Interviewer: What surface does this small binder cover on its target, a replication protein from Prevotellaceae?

Designer: An exposed strand and the largely hydrophobic helical face beside it. The structures and binding outcomes here are computed estimates, not measurements.

Interviewer: The target sequence is: MNKANRTLSWLSINSQMINCLKTKTNHKYSRYDAFIWLLESILINGKKNGEQPLISFSASYIKLADEWKWTRQTVQKFIEELISLSLISAKREGNAYTFTLSEEMKSKIILE

The starting binder is: SEEELEELLEFAERFLERMRRRPDVRGYAVFWRKKNGEPLVFLGFLLDEEEELSDEEVLALARAFARRHPGVVAVERVLSASRARRRR

The predicted pose of the binder on its target:
């Protein structure tokens, strides 16, 4: 393997994220659990496609609600808060959304 | 504040604990910096590498990244997924 092309994928996190995630819900599955689940899904989906720049994950709010045992409305509010804090980006594609990490959340180092 | 930094680092630890159990994650690094009193934590991941990196090599990558961000307070938390899988 050529060491000059090695990279680490980086995530940055800030205190505004923690303040959002600390907000209590009426649900057993916390905002912490949901955000960690979402980050893992985004990183895994990009890996499964075999291309390093494709770090994304697609799902409907209904699918996320089923996964987290939340209402669809609760999912939508949470996702919108994450977007407003520049933690993720979402693009509507038909009945689903494609989620990516915002540029503020990620950085990349290229080894020589 | 220090309380905010501790909360950010606790989240990073929780996330990394989940990720290090995955067979396709090869390395991790954590460091932070302050900007105008606000902490910012960085998490680094090495995925799908054919060649495993040592803890020292992952740390070198994290330090190279930190040098690009003035004011970084270097982090020494480096966990190798390959070491966890090999039972130390």
């Amino acid at each position: 393997m050529n060491k000059a092309n090695r990279t680490l994928s980086w995530l940055s996190i800030n205190s505004q994220m923690i303040n959002c995630l600390k907000t209590k819900t009426n649900h057993k599955y916390s905002r912490y659990d949901a955000f960690i689940w979402l980050l893992e899904s985004i990183l895994i989906n990009g890996k499964k496609n075999g291309e390093q720049p494709l770090i994304s994950f697609s799902a409907s709010y209904i699918k996320l609600a089923d996964e987290w045992k939340w209402t669809r409305q609760t999912v939508q509010k949470f996702i919108e808060e994450l977007i407003s804090l520049s933690l993720i980006s979402a693009k509507r594609e038909g009945n689903a959304y494609t989620f990516t990490l915002s540029e503020e959340m990620k950085s990349k180092i290229i080894l020589e | 504040s220090e309380e905010e930094l501790e909360e950010l680092l606790e989240f990073a630890e929780r996330f990394l604990e989940r990720m290090r159990r995955r067979p396709d994650v090869r390395g991790y690094a954590v460091f932070w910096r302050k900007k105008n009193g606000e902490p910012l934590v960085f998490l680094g991941f090495l995925l799908d590498e054919e060649e495993e990196l040592s803890d020292e090599e992952v740390l070198a990558l994290a330090r190279a990244f930190a040098r690009r961000h003035p004011g970084v307070v270097a982090v020494e938390r480096v966990l190798s997924a390959s070491r966890a899988r090999r039972r130390r």

How do they meet?

Designer: The binder's second strand pairs with target Ser9, Leu11 and Ile13 through backbone hydrogen bonds. Its first helix sets Phe11 and Phe15 against the hydrophobic face, and its second lies near target Leu8 and Trp10.

Interviewer: What does A29T/E38W do, with a replacement in each strand?

Designer: It is predicted to weaken binding, leaving no reliable pose. Binder Ala29 touches target Trp10, where threonine may be too bulky, while binder Glu38 has no steady partner. Either replacement could be responsible.

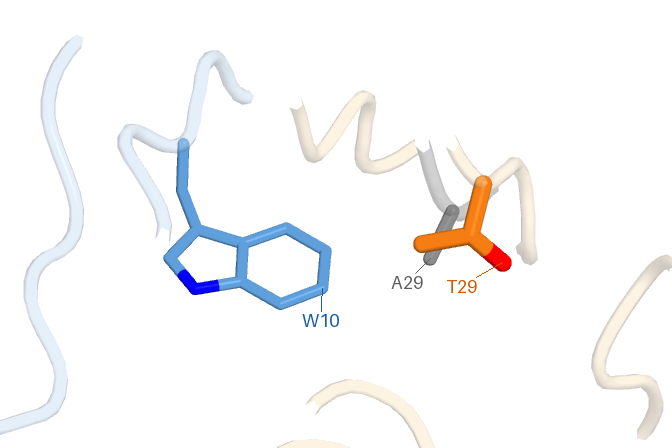
A29T beside target Trp10, with the old side chain gray, the new one orange and target residues blue. Each close-up shows one of several predicted models, with close polar atoms joined by dashes; some don't hold up in repeat predictions, and the text doesn't count them.

Interviewer: And R18E/F31E?

Designer: It is predicted to be strongly deleterious, and the binder's placement becomes uncertain. Binder Arg18 lies against target Ile36 and Glu40, so glutamate may be repelled there. Binder Phe31 also gives up the ring that meets target Trp10.

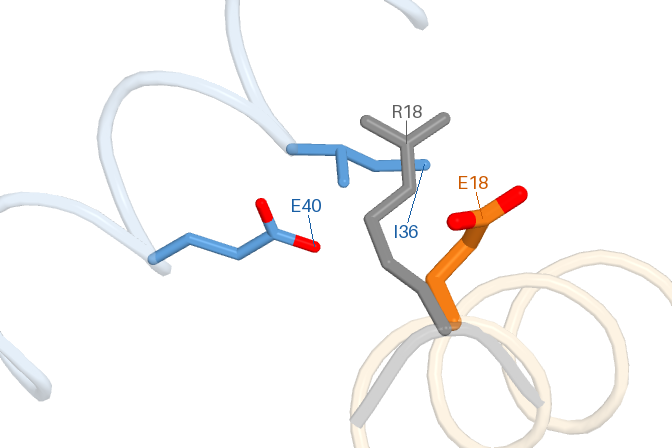
R18E with target Ile36 and Glu40.

Interviewer: How does F15H/L40F fare?

Designer: It is predicted to weaken binding, with no dependable pose. Binder Phe15 rests on target Leu11, Ile36 and Leu39, which probably suit polar histidine poorly. Phenylalanine at binder position 40 might also crowd target Ser12 and Asn14.

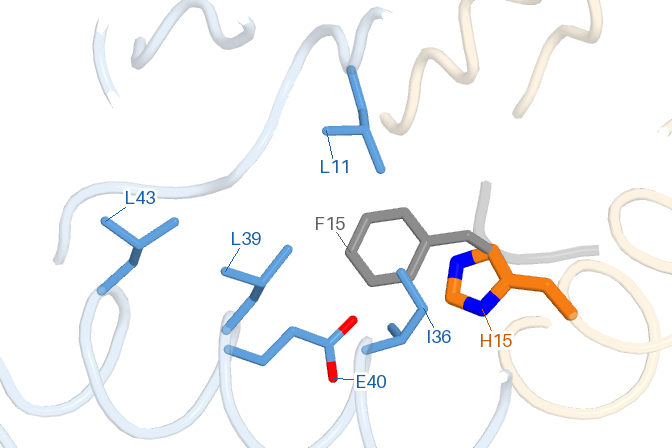
F15H with target Leu11, Ile36 and Leu39.

Interviewer: What about F31Y/L43P, in the strands?

Designer: The pair is predicted to be deleterious, and the complex is unresolved. Binder Leu43 forms a backbone hydrogen bond with target Leu11, and proline lacks the amide hydrogen for strand pairing. The hydroxyl added to binder Phe31, by target Trp10, cannot be judged separately.

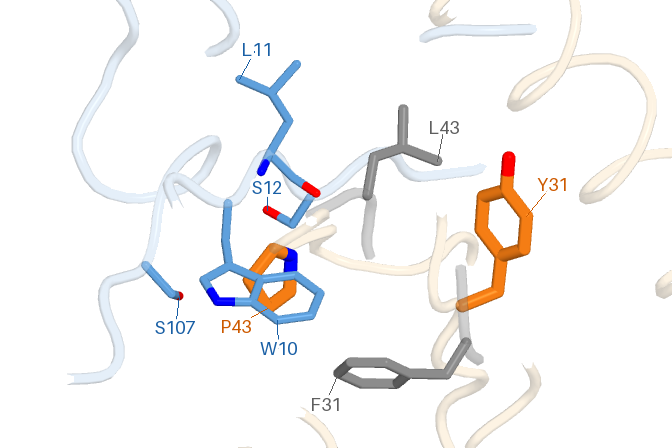
F31Y/L43P laid onto the earlier pose, with target Trp10 and Leu11.

Interviewer: And R14S/L43H?

Designer: This too is predicted to weaken binding, without a trustworthy pose. Serine cannot make binder Arg14's salt bridge to target Asp33, and histidine brings polarity near target Leu11. The starting design remains the current lead.

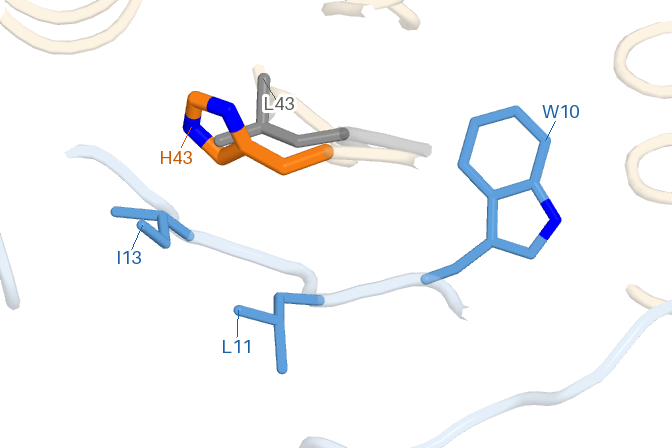
L43H with target Trp10, Leu11 and Ile13.

Interviewer: What comes of F45W/L47W, in the second strand?

Designer: It is predicted to strengthen binding and becomes the current lead. Binder Trp45 keeps the backbone bond to target Ser9 and adds packing against Ser9, Leu11 and Leu43. Binder Trp47 contacts target Leu43 and Pro53, where leucine only grazes the former. The larger rings plausibly bury more hydrophobic surface, although binder Phe31 leaves target Trp10.

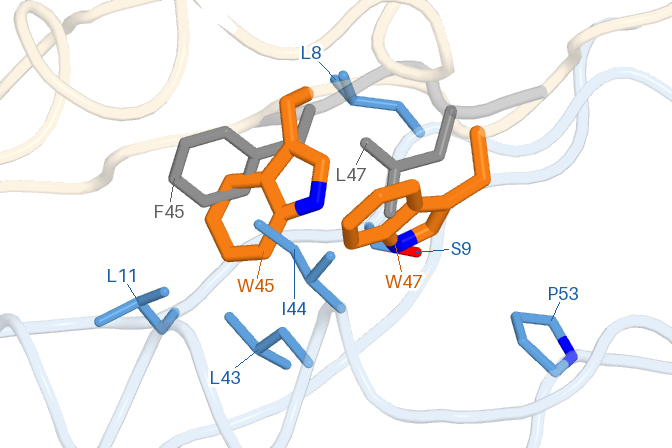
F45W/L47W with target Ser9, Leu11, Leu43 and Pro53.

Interviewer: How about E4L/E57L, one in each helix?

Designer: It is predicted to be deleterious. Binder Leu57 finds target Arg6, but Leu4 only brushes target Ser15, which glutamate sits against. These polar surroundings may offer leucine little.

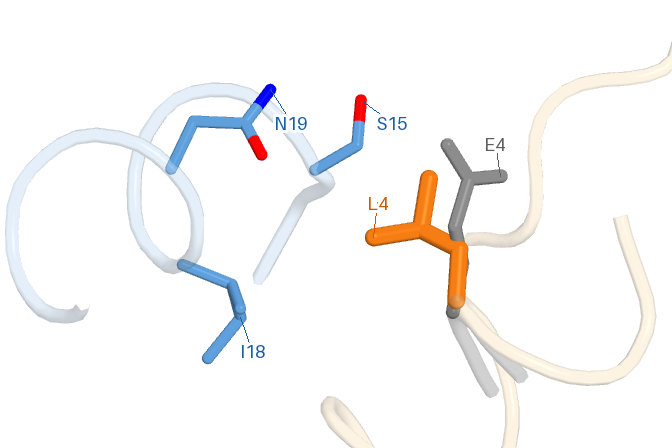
E4L with target Ser15, Ile18 and Asn19.

Interviewer: And F15Y/E57S?

Designer: That is predicted to weaken binding sharply, and no clear pose emerges. Binder Phe15 touches target Leu39, where a hydroxyl may be costly to bury. Binder Glu57 has no stable contact to lose, though serine could destabilize its helix.

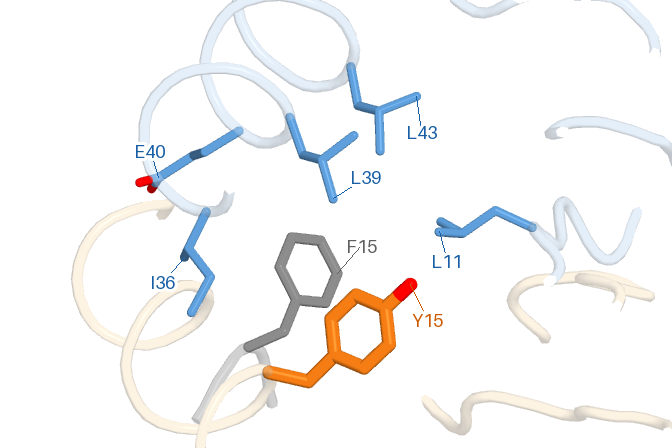
F15Y laid onto the earlier pose, with target Leu11, Ile36 and Leu39.

Interviewer: What does the next round, E7D/F65R, give?

Designer: It is predicted to be beneficial, so both replacements carry forward. Binder Asp7 preserves the salt bridge to target Lys22. At binder position 65, phenylalanine's contact with target Ile109 gives way to arginine's with Trp10 and Glu112. An aromatic ring and an acid both suit arginine, which may outweigh some packing lost elsewhere.

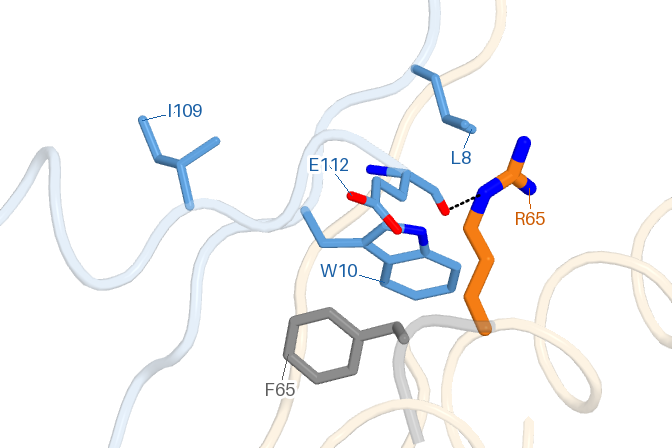
F65R with target Trp10, Ile109 and Glu112.

Interviewer: What about E4Y/R22F?

Designer: The pair is predicted to be strongly deleterious. Binder Phe22 lies against target Glu40 and Ile44 but forfeits arginine's salt bridge to Glu40 and hydrogen bond to Asn45. Binder Tyr4 trades a hydrogen bond with target Ser15 for one with Asn19. The lost charge pairing may matter most.

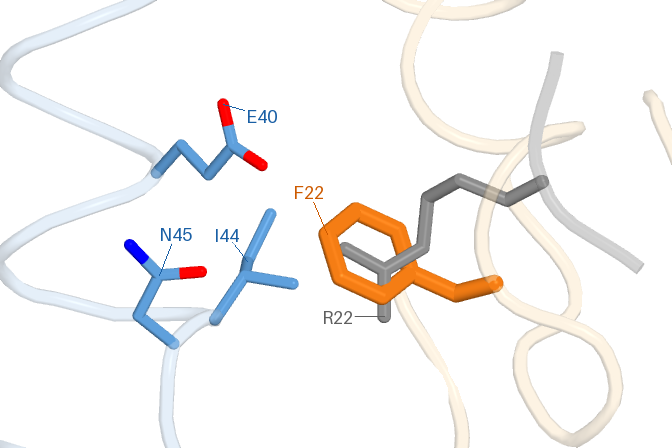
R22F with target Glu40, Ile44 and Asn45.

Interviewer: And L43A/L53F, in the second strand and the following loop?

Designer: It is predicted to strengthen binding greatly and becomes the current lead. Binder Ala43 keeps the backbone bond to target Leu11 while giving up leucine's contact with Ile13. Binder Phe53 lies against target Lys3 and Arg6, where leucine has no lasting contact. Binder Tyr28 and Glu52 gain hydrogen bonds to target Ser9 and Lys3, respectively. Perhaps the smaller residue lets the strands settle while the ring anchors the loop.

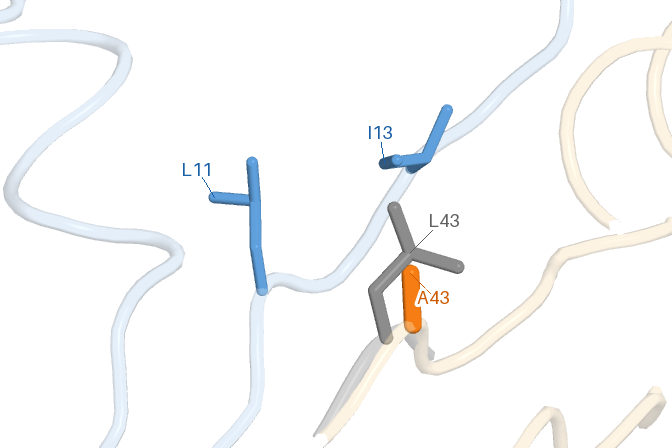
L43A with target Leu11 and Ile13.

Interviewer: What if D7E/A43L restores two original residues?

Designer: That is predicted to weaken binding substantially. Binder Glu7 still pairs with target Lys22, and binder Leu43 regains target Ile13, but the hydrogen bonds from binder Tyr28 to target Ser9 and binder Glu38 to target Asn14 disappear. This supports alanine at position 43 without isolating its effect.

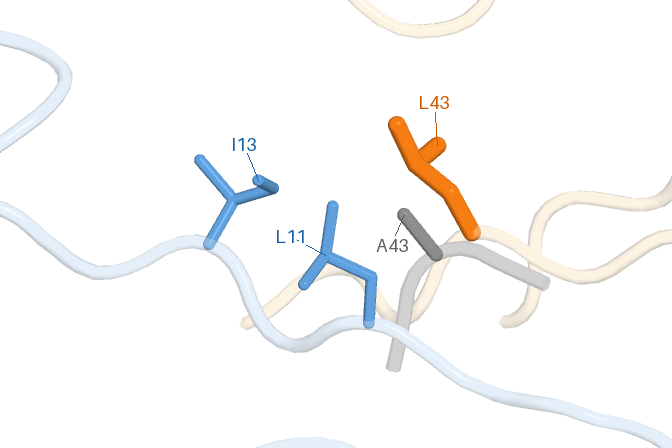
A43L with target Leu11 and Ile13.

Interviewer: How does Y28L/E52Q fare?

Designer: It is predicted to be markedly deleterious. Leucine at binder position 28 loses tyrosine's packing on target Leu8 and Trp10 and its bond to the Ser9 backbone. Binder Gln52 keeps the backbone bond to target Lys3 but loses the salt bridge to Arg6. Both losses could contribute.

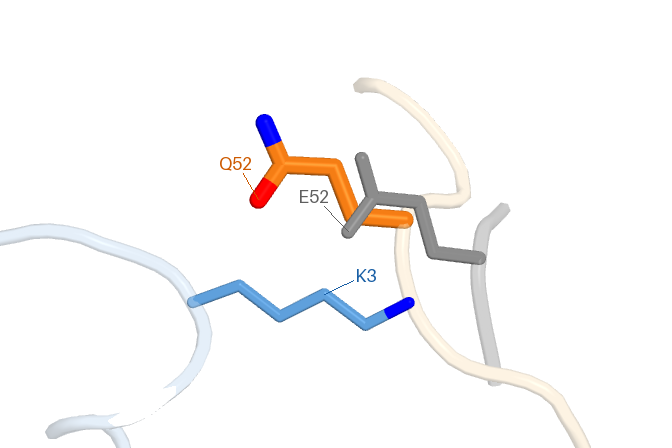
E52Q with target Lys3, the old binder laid onto the new pose.

Interviewer: And R14S/W45Y?

Designer: It is predicted to weaken binding greatly, leaving the pose undetermined. Serine removes binder Arg14's links to target Ser30, Tyr32 and Asp33. Tyrosine probably covers less than binder Trp45, which now spans target Ser9, Trp10, Leu43, Ile44 and Leu111.

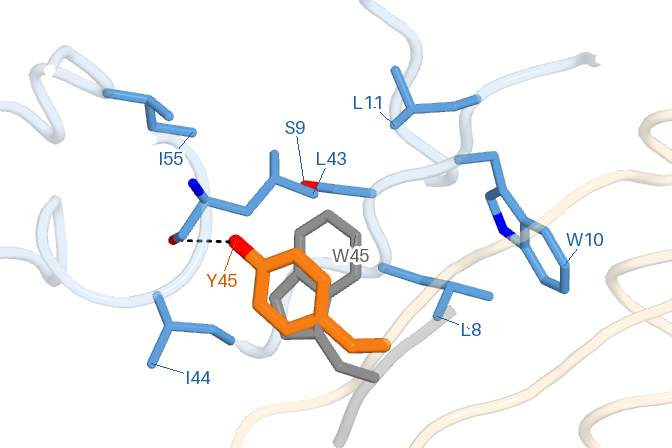
W45Y with target Ser9, Trp10, Leu43 and Ile44.

Interviewer: What about P39E/L61F?

Designer: It is predicted to be strongly deleterious. Binder Pro39 skims target Asn14, and glutamate finds no partner. Binder Phe61 keeps target Leu8 and swaps Ala4 for Leu111. A few contacts fade elsewhere, but these changes do not clearly explain so large an effect.

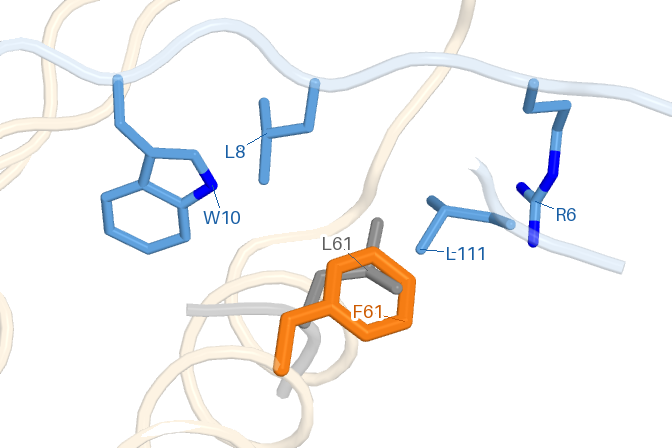
L61F with target Leu8 and Leu111, the old binder laid onto the new pose.

Interviewer: What happens with V41E/R65I?

Designer: Binding is predicted to weaken considerably, and the binder shifts. Glu41 in the binder loses valine's backbone bond and packing with target Ile13. Binder Ile65 touches target Trp10 and Ile109 but cannot retain arginine's salt bridge to Glu112. Either loss might loosen the fit.

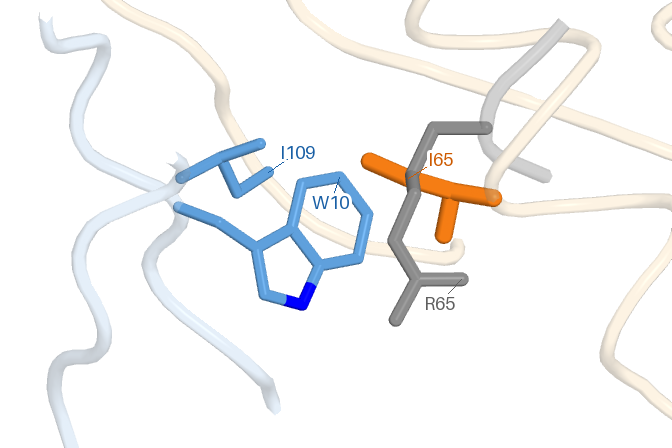
R65I with target Trp10 and Ile109, the old binder laid onto the new pose.

Interviewer: And F15K/F42L?

Designer: The pair is predicted to be highly deleterious, with no credible pose. Lysine puts a charge where binder Phe15 meets target Ile36, and leucine removes the ring that binder Phe42 lays on target Trp10 and Ser12.

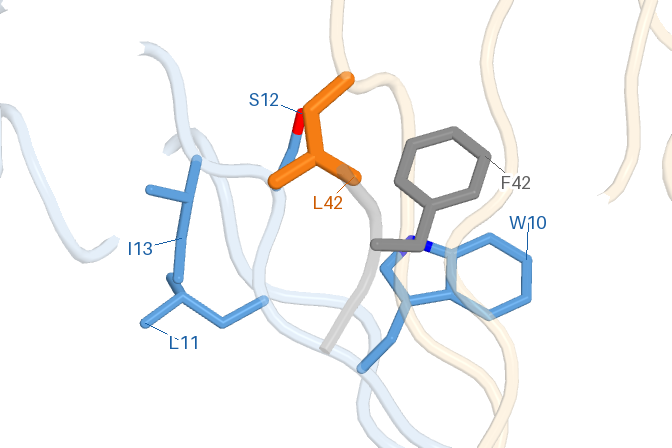
F42L laid onto the earlier pose, with target Trp10 and Ser12.

Interviewer: Which design comes out best overall?

Designer: The one carrying E7D/L43A/F45W/L47W/L53F/F65R. It is predicted to bind far more strongly than the start, with a confidently modelled interface.

Its sequence is: SEEELEDLLEFAERFLERMRRRPDVRGYAVFWRKKNGEPLVFAGWLWDEEEEFSDEEVLALARARARRHPGVVAVERVLSASRARRRR

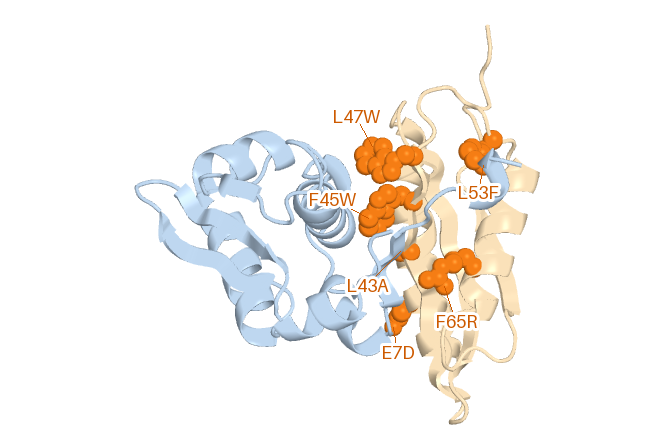
The final complex, with the target pale blue, the binder pale orange and side chains that differ from the start as orange spheres.

Interviewer: So what does this target want from a binder?

Designer: The predictions favor a strand paired with target Ser9, Leu11 and Ile13, using binder Trp45, small Ala43 and hydrophobic Val41. Around it they favor aromatics: binder Phe11 and Phe15 on the hydrophobic face, Tyr28 and Phe42 by target Trp10, Trp47 by target Ile44, and Phe53 by target Lys3 and Arg6.

At the rim they favor complementary charges: binder Arg14 for target Asp33, Arg18 and Arg22 for Glu40, Arg65 for Glu112, and the acids Asp7 and Glu52 for Lys22 and Arg6. They disfavor polar groups at binder positions 15 and 41, proline or bulk at 43, and removing those salt bridges. Since every round pairs two replacements, each single-position preference remains an inference.